The site on this bacterial aminopyrimidine aminohydrolase posed a problem of mixed chemistry: a largely helical surface on which acids, amides and lysines lay among a few hydrophobic side chains. A binder had to cover the nonpolar spots while accommodating the polar groups beside them.

Target sequence: MSYGKVFQLLKKTFINEWELYVNHDFIRKLSDSSLDEKHFLNYLIQDYLFLIQFSKAWSLAIVKADNLDEMKLCADTVNGLINFEMDLHVNLCHSYGISKKHLENAVEENKNIAYTRYVLESGYSGDFIDLITSLIPCVLGYGEIGKNLQNYKPSNIMYQKWIETYSGTEYQKLSKEVGELFDNSVKLRLGENFINTYKWGKIENKFKTAILLEIDFWGMALK

Starting binder, a helical minibinder of 87 residues: SDEEEEEFAEAMETKRSLEARAERLLASGDGDDPDVQAELKEVLFELSMLTYSLWYVARDRGDPALVRELYAAWRRAKRLQDPLLDR

Modelled complex:
């Protein structure tokens, strides 16, 4: 099953919110090249700033991990964020005339701060599962968006490059591994009957909150 | 699978083509020409993304020499790219 059992269960529970996230107007307009490039550029700048904090959050996950397998996958995710996904954003911004130096001086918008600080606080105040749950919607949502758009060929070459990144074998492989991480870590800590634990309600709330913050992030980019 | 091997082989050929194209642009001596800079930036962007993706996928193939080759190719593409992004 795509991206694992725990993820699919949570996605089913919050299907309405999930659909608003992965099928947002931003995504639909990107897929057919009707998205105004000013909104795409605003997204790229803000997502660069987001990825700096998100990389720190995945690094915190290494600190909170309980075994080497968890550490290795979290480290792989940090590596992909820093060395692949951030490079996409830097290169695309540069194509719009925004140098790396100017990008580094950009300022986080409020919805960006709200999302990244929610994720980081989940890790600072909670355990590995609290943190990973807050990280899952970004990774697996982008994986699903990429898979859904893999056969789209928007006329805008920058939008096509964005789609190719998230539909690519490397991102899809990482997405599957992150989903397996989620399954294994929940089973390790909560057992096979994880749905009936006190912790499960907290997991549900964090997953939903992260989806809502993703929706807000898309909305921010469109303004 | 046979499809996965074919896709990997095609991607490796694309990598070699991009490397040759970058080499020609670097050897041209027209480093200040805006059109050469723009083409080189695009080629190195595609090359860096492709070599990273190939390296990441190759880690499961049981060929350590290939993995090292792809990592080195990615690192080289990044070193050539970075100065262009600071301009």
């Amino acid at each position: 099953m795509s991206y694992g059992k725990v993820f699919q269960l949570l996605k089913k529970t919050f299907i309405n919110e999930w659909e608003l996230y992965v099928n947002h107007d931003f995504i639909r307009k990107l897929s057919d090249s009707s998205l105004d490039e000013k909104h795409f550029l605003n997204y790229l700048i803000q997502d660069y700033l987001f990825l700096i904090q998100f990389s720190k959050a995945w690094s915190l996950a290494i600190v909170k991990a309980d075994n080497l397998d968890e550490m290795k996958l979290c480290a792989d995710t940090v590596n992909g964020l820093i060395n692949f996904e951030m490079d996409l954003h830097v290169n695309l911004c540069h194509s719009y005339g925004i140098s790396k130096k100017h990008l580094e001086n950009a300022v986080e918008e409020n919805k960006n701060i709200a999302y990244t600080r929610y994720v980081l606080e989940s890790g600072y105040s909670g355990d590995f599962i609290d943190l990973i749950t807050s990280l899952i919607p970004c990774v697996l949502g982008y994986g699903e968006i990429g898979k859904n758009l893999q056969n789209y060929k928007p006329s805008n070459i920058m939008y096509q490059k964005w789609i190719e990144t998230y539909s690519g074998t490397e991102y899809q492989k990482l997405s599957k591994e992150v989903g397996e991480l989620f399954d294994n870590s929940v089973k390790l800590r909560l057992g096979e009957n994880f749905i009936n634990t006190y912790k499960w309600g907290k997991i549900e709330n964090k997953f939903k909150t992260a989806i809502l913050l993703e929706i807000d992030f898309w909305g921010m980019a469109l303004k | 699978s046979d499809e996965e091997e074919e896709e990997f082989a095609e991607a490796m050929e694309t990598k070699r083509s991009l490397e040759a194209r970058a080499e020609r642009l670097l050897a041209s001596g027209d480093g200040d020409d805006p059109d050469v800079q723009a083409e080189l930036k695009e080629v190195l962007f595609e090359l860096s993304m492709l070599t990273y993706s190939l390296w990441y996928v190759a880690r499961d193939r049981g060929d350590p020499a290939l993995v090292r080759e792809l990592y080195a190719a990615w690192r080289r593409a990044k070193r050539l790219q970075d100065p262009l992004l600071d301009r």

All structures and binding outcomes here were predictions, with no affinity measurements behind them. Each variant was built on the incumbent, the best design up to that point, and compared with it.

If the binder took on L85S, its engagement with the target was predicted to be impaired. L85, near the end of helix 3, had packed against target N91 and H94 while its backbone hydrogen-bonded to that of target K100. The variant could not be placed reliably, but serine presumably offered too little nonpolar surface.

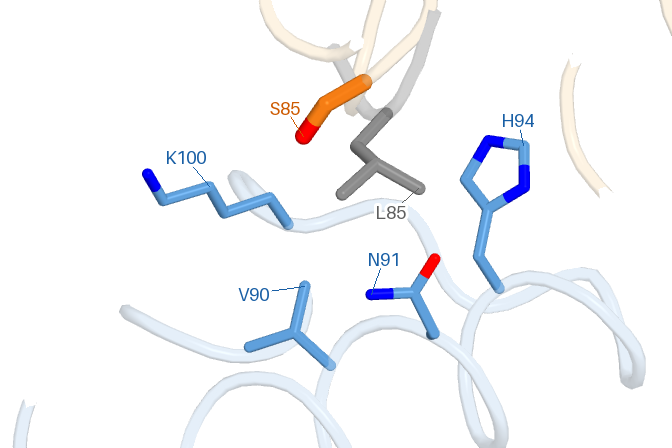
L85S laid onto the earlier pose near target V90, N91, H94 and K100, with the old side chain gray, the new one orange and target residues blue. Dashes in these pictures mark polar contacts in a single prediction; only those that persist from model to model count as bonds in the text.

My guess from the prediction was that L85K weakened binding. Again no dependable pose emerged. Lysine had ample length, but it may have matched the surface less well than branched leucine, and it brought a positive charge toward target K100.

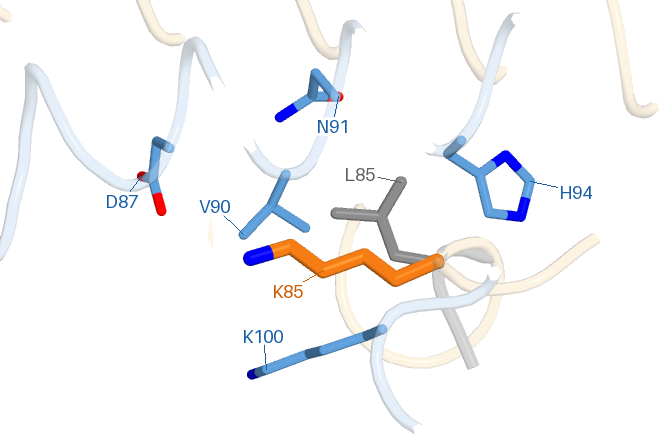
L85K laid onto the earlier pose near target D87, V90, N91, H94 and K100.

As for Y56R, the binder ended up binding better in the model, and this variant became the incumbent. On helix 2, tyrosine had rested against target E170 and K173 and hydrogen-bonded to E177. Arginine instead packed on target D76 and formed salt bridges with D76 and E170. A long cation plausibly suited this acidic cluster better than a neutral ring.

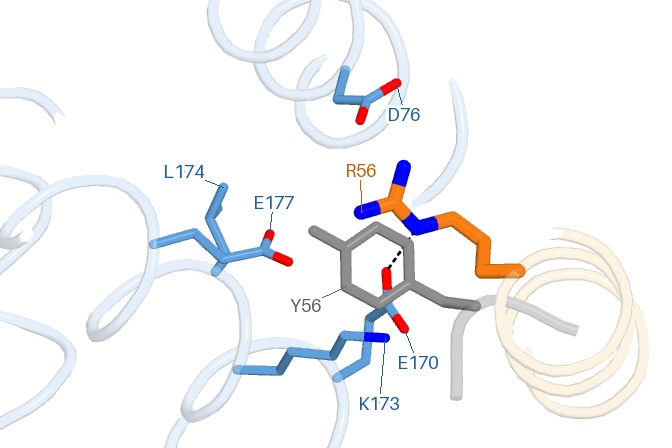
Y56R with target D76, E170, K173, L174 and E177.

A22V/K41D/W55Y/E69R was predicted to impair binding severely, leaving no trustworthy pose. Binder A22 and E69 had made no steady target contact, and W55 only grazed target N79. K41, on helix 2, had packed on target H94 and hydrogen-bonded to S95, so its replacement by a short acid was the natural suspect, though it was not tested alone.

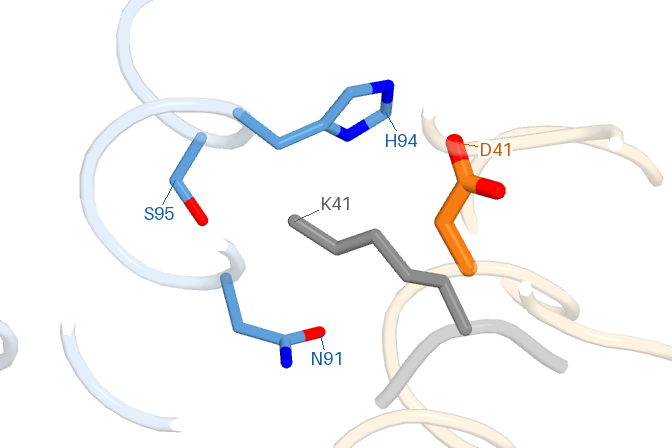
K41D with target N91, H94 and S95.

With K41Q/M49G/Y52A/S53A, engagement was expected to be greatly impaired, and the binding mode was uncertain. Along helix 2, M49 had covered target F84, while Y52 had packed on target N79, N83, F84 and E170 and hydrogen-bonded to the G80 backbone. Glycine and alanine likely left that area uncovered, but the changes at K41 and the lightly engaged S53 could also have contributed.

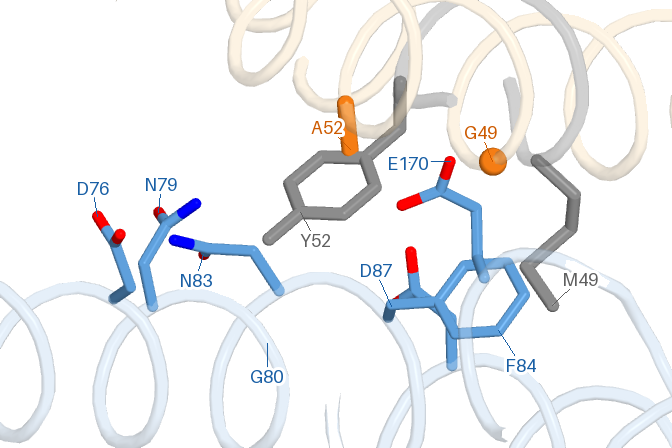
Y52A and M49G with target D76, N79, G80, N83, F84, D87 and E170.

My expectation was that K41N/F45W/Y52R/W74Y weakened binding. Besides changing K41 and Y52, it enlarged F45, which had lain against target L88 and N91, and shrank W74 of helix 3, which had lain against target N83. Without a reliable pose, no one substitution could be blamed.

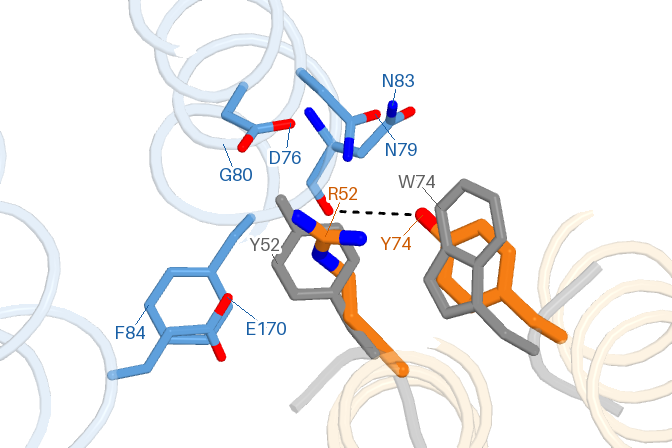
Y52R and W74Y with target D76, N79, G80, N83, F84 and E170.

As for E42Q, the binder was predicted to bind worse, with no settled pose. E42, on helix 2, had formed a salt bridge with target K161. Glutamine kept nearly the same shape without the charge, which suggested that the ion pair mattered.

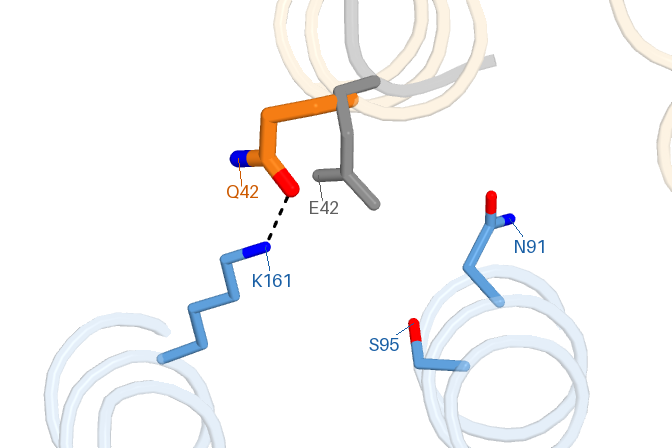
E42Q with target N91, S95 and K161.

R87W probably impaired binding badly, as modelled, and the variant could not be positioned with confidence. The binder's terminal R87 had only brushed target H94 and S99, so its contacts did not explain so large a loss.

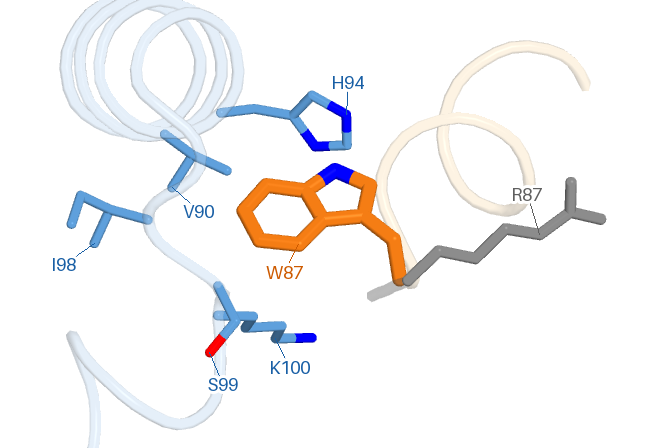
R87W with target V90, H94, I98, S99 and K100.

If the binder took on F45S, its engagement was expected to be greatly impaired. No credible pose remained. The helix 2 phenyl ring had covered target L88 and N91, and a small polar side chain presumably could not replace that packing.

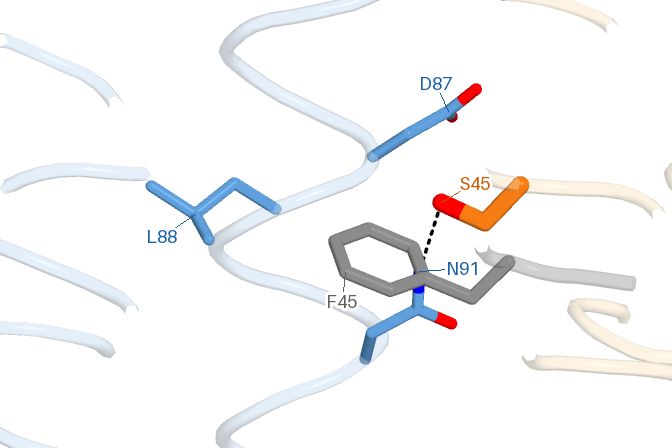
F45S with target D87, L88 and N91.

My reading of the model was that D86E left binding about unchanged, and it was not kept. At the end of helix 3, aspartate had skimmed target S99, K100 and K101. The longer glutamate packed on K100, to no evident benefit.

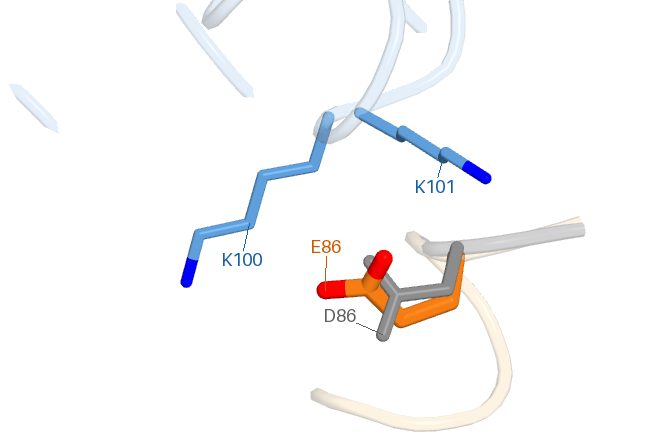
D86E with target K100 and K101.

As for E42D/Y52R/K78M/L85I, predicted binding ended up far worse, with the pose unresolved. The variant shortened the acid paired with target K161, replaced the Y52 ring, removed the charge by which helix 3's K78 paired with target D87, and reshaped the leucine against target V90 and H94. Any of these could have been costly.

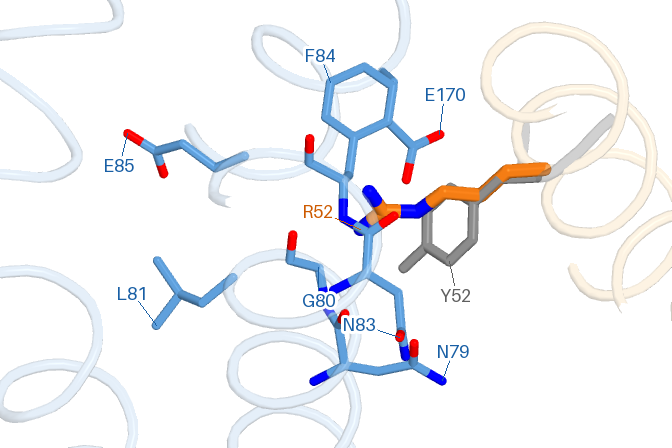
Y52R laid onto the earlier pose near target N79, G80, L81, N83, F84, E85 and E170.

M49Q was predicted to improve binding greatly, and it joined Y56R in the incumbent. Glutamine packed on target F84 just as methionine had. Elsewhere, binder E42 gained a hydrogen bond to target N91, and R56 shifted its packing from target D76 to E170, coming close to the like-charged K173. An amide of similar length may have suited the polar surroundings of F84, but the contacts did not fully explain the size of the gain.

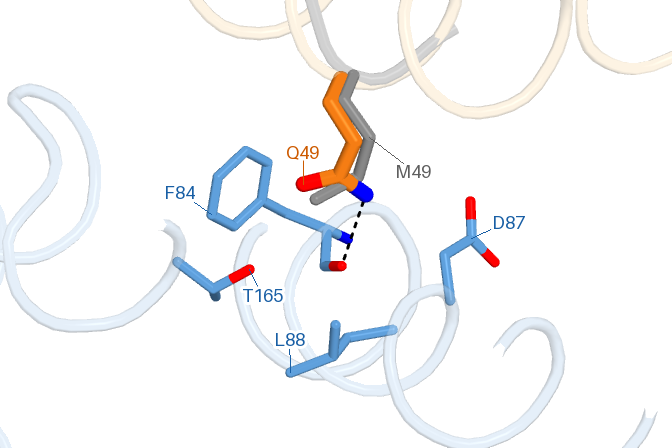
M49Q with target F84, D87, L88 and T165.

With E6A/E7R/K41F/Q49R, engagement was predicted to be much impaired. The helix 1 positions, 6 and 7, had no steady target contact before or after. F41 packed on target N91 and H94 but gave up lysine's hydrogen bonds to N91 and S95, and neighboring E42 lost its bonds to the same pair. R49 stayed on target F84 and added hydrogen bonds to its backbone and to T165. Disruption of the polar network around target S95 may have outweighed those additions, although the substitutions were not separated.

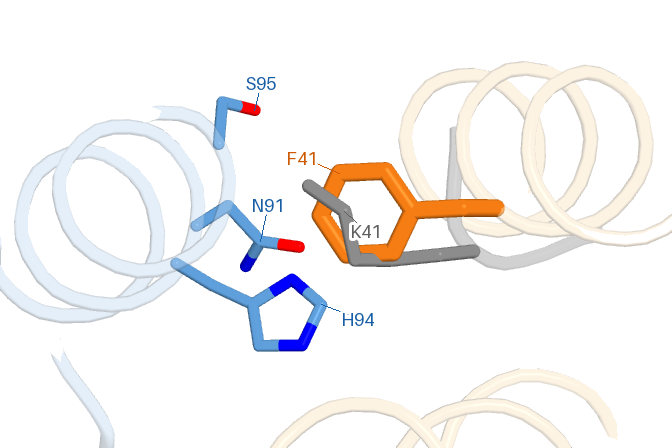
K41F with target N91, H94 and S95.

My guess from the calculation was that Q37R/K41R/S53T/Y71W strengthened binding, and all four entered the incumbent. R41 kept lysine's packing on target H94 and its bond to S95, trading hydrogen bonds to N91 for one to H94. T53 exchanged serine's hydrogen bond to target E170 for packing on T169 and E170, and binder R56 now packed on target K173. On helix 3, W71 just reached target N79 and N83, while R37 on helix 2 made no steady contact. Positions 41 and 53 seemed the likeliest contributors, but neither was isolated.

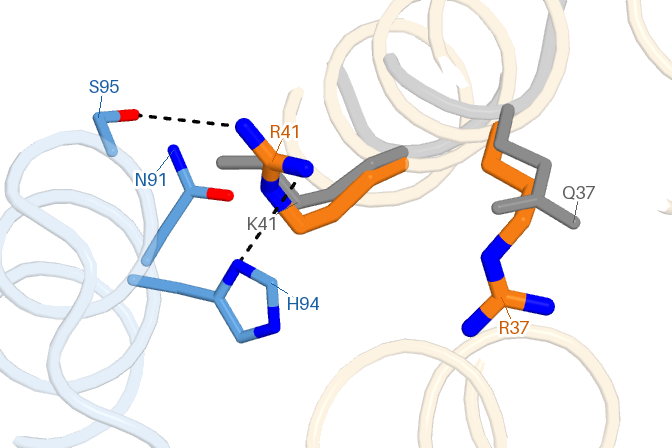
K41R and Q37R with target N91, H94 and S95.

As for D86E on this new background, the binder was expected to bind about as well as before, and the incumbent stood. Aspartate had grazed target S99 and K100, and glutamate merely added a light touch on K101.

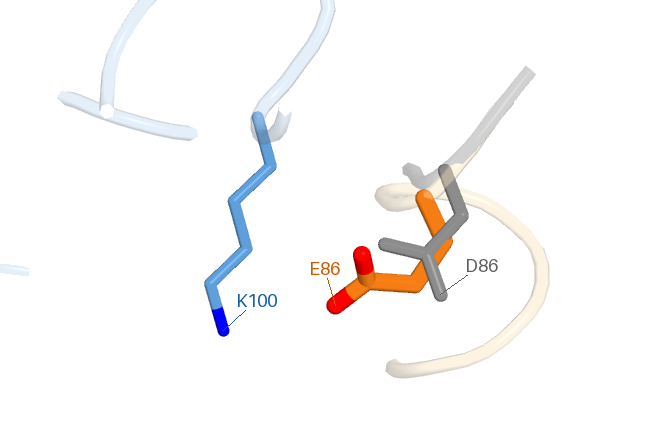
D86E with target K100.

R56S probably impaired binding, going by the prediction. Arginine had by then formed salt bridges with target D76, E170 and E177, besides packing on E170 and K173. Serine managed only hydrogen bonds to E170 and K173, and binder S48 lost its bond to target D87. As with tyrosine, a neutral side chain apparently served this acidic cluster less well.

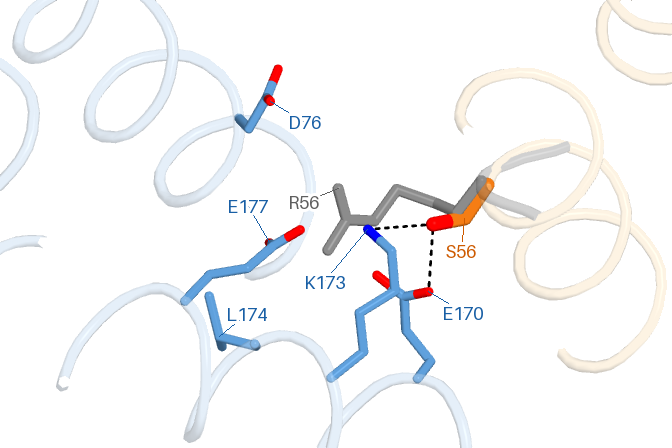
R56S with target D76, E170, K173, L174 and E177.

The best design overall carried Q37R/K41R/M49Q/S53T/Y56R/Y71W. It was predicted to bind far better than the starting design, with a confidently modelled interface.

Final sequence: SDEEEEEFAEAMETKRSLEARAERLLASGDGDDPDVRAELREVLFELSQLTYTLWRVARDRGDPALVRELWAAWRRAKRLQDPLLDR

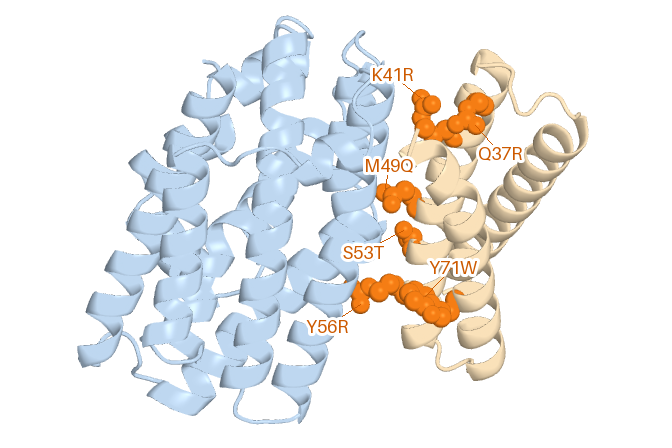
The final complex, with the target pale blue, the binder pale orange and side chains that differ from the start shown as orange spheres.

The predictions favored a binder whose helix 2 matched the target's charges at both ends: arginine at 56 among target D76, E170 and E177, and glutamate at 42 opposite target K161. Between them, they favored phenylalanine at 45 over target L88 and glutamine, rather than methionine, at 49 against target F84. On helix 3, leucine at 85 was preferred against target V90 and H94, while 86 accepted either acid.

Support was less direct for a long, hydrogen-bonding cation at 41 beside target H94 and S95, tyrosine at 52 across target N79, G80 and F84, threonine at 53, tryptophan at 74 and lysine at 78, since these changed only in groups. The substitutions to avoid, on these predictions, were those that neutralized binder position 42 or 56, put serine at 45, put serine or lysine at 85, or replaced the terminal arginine with tryptophan.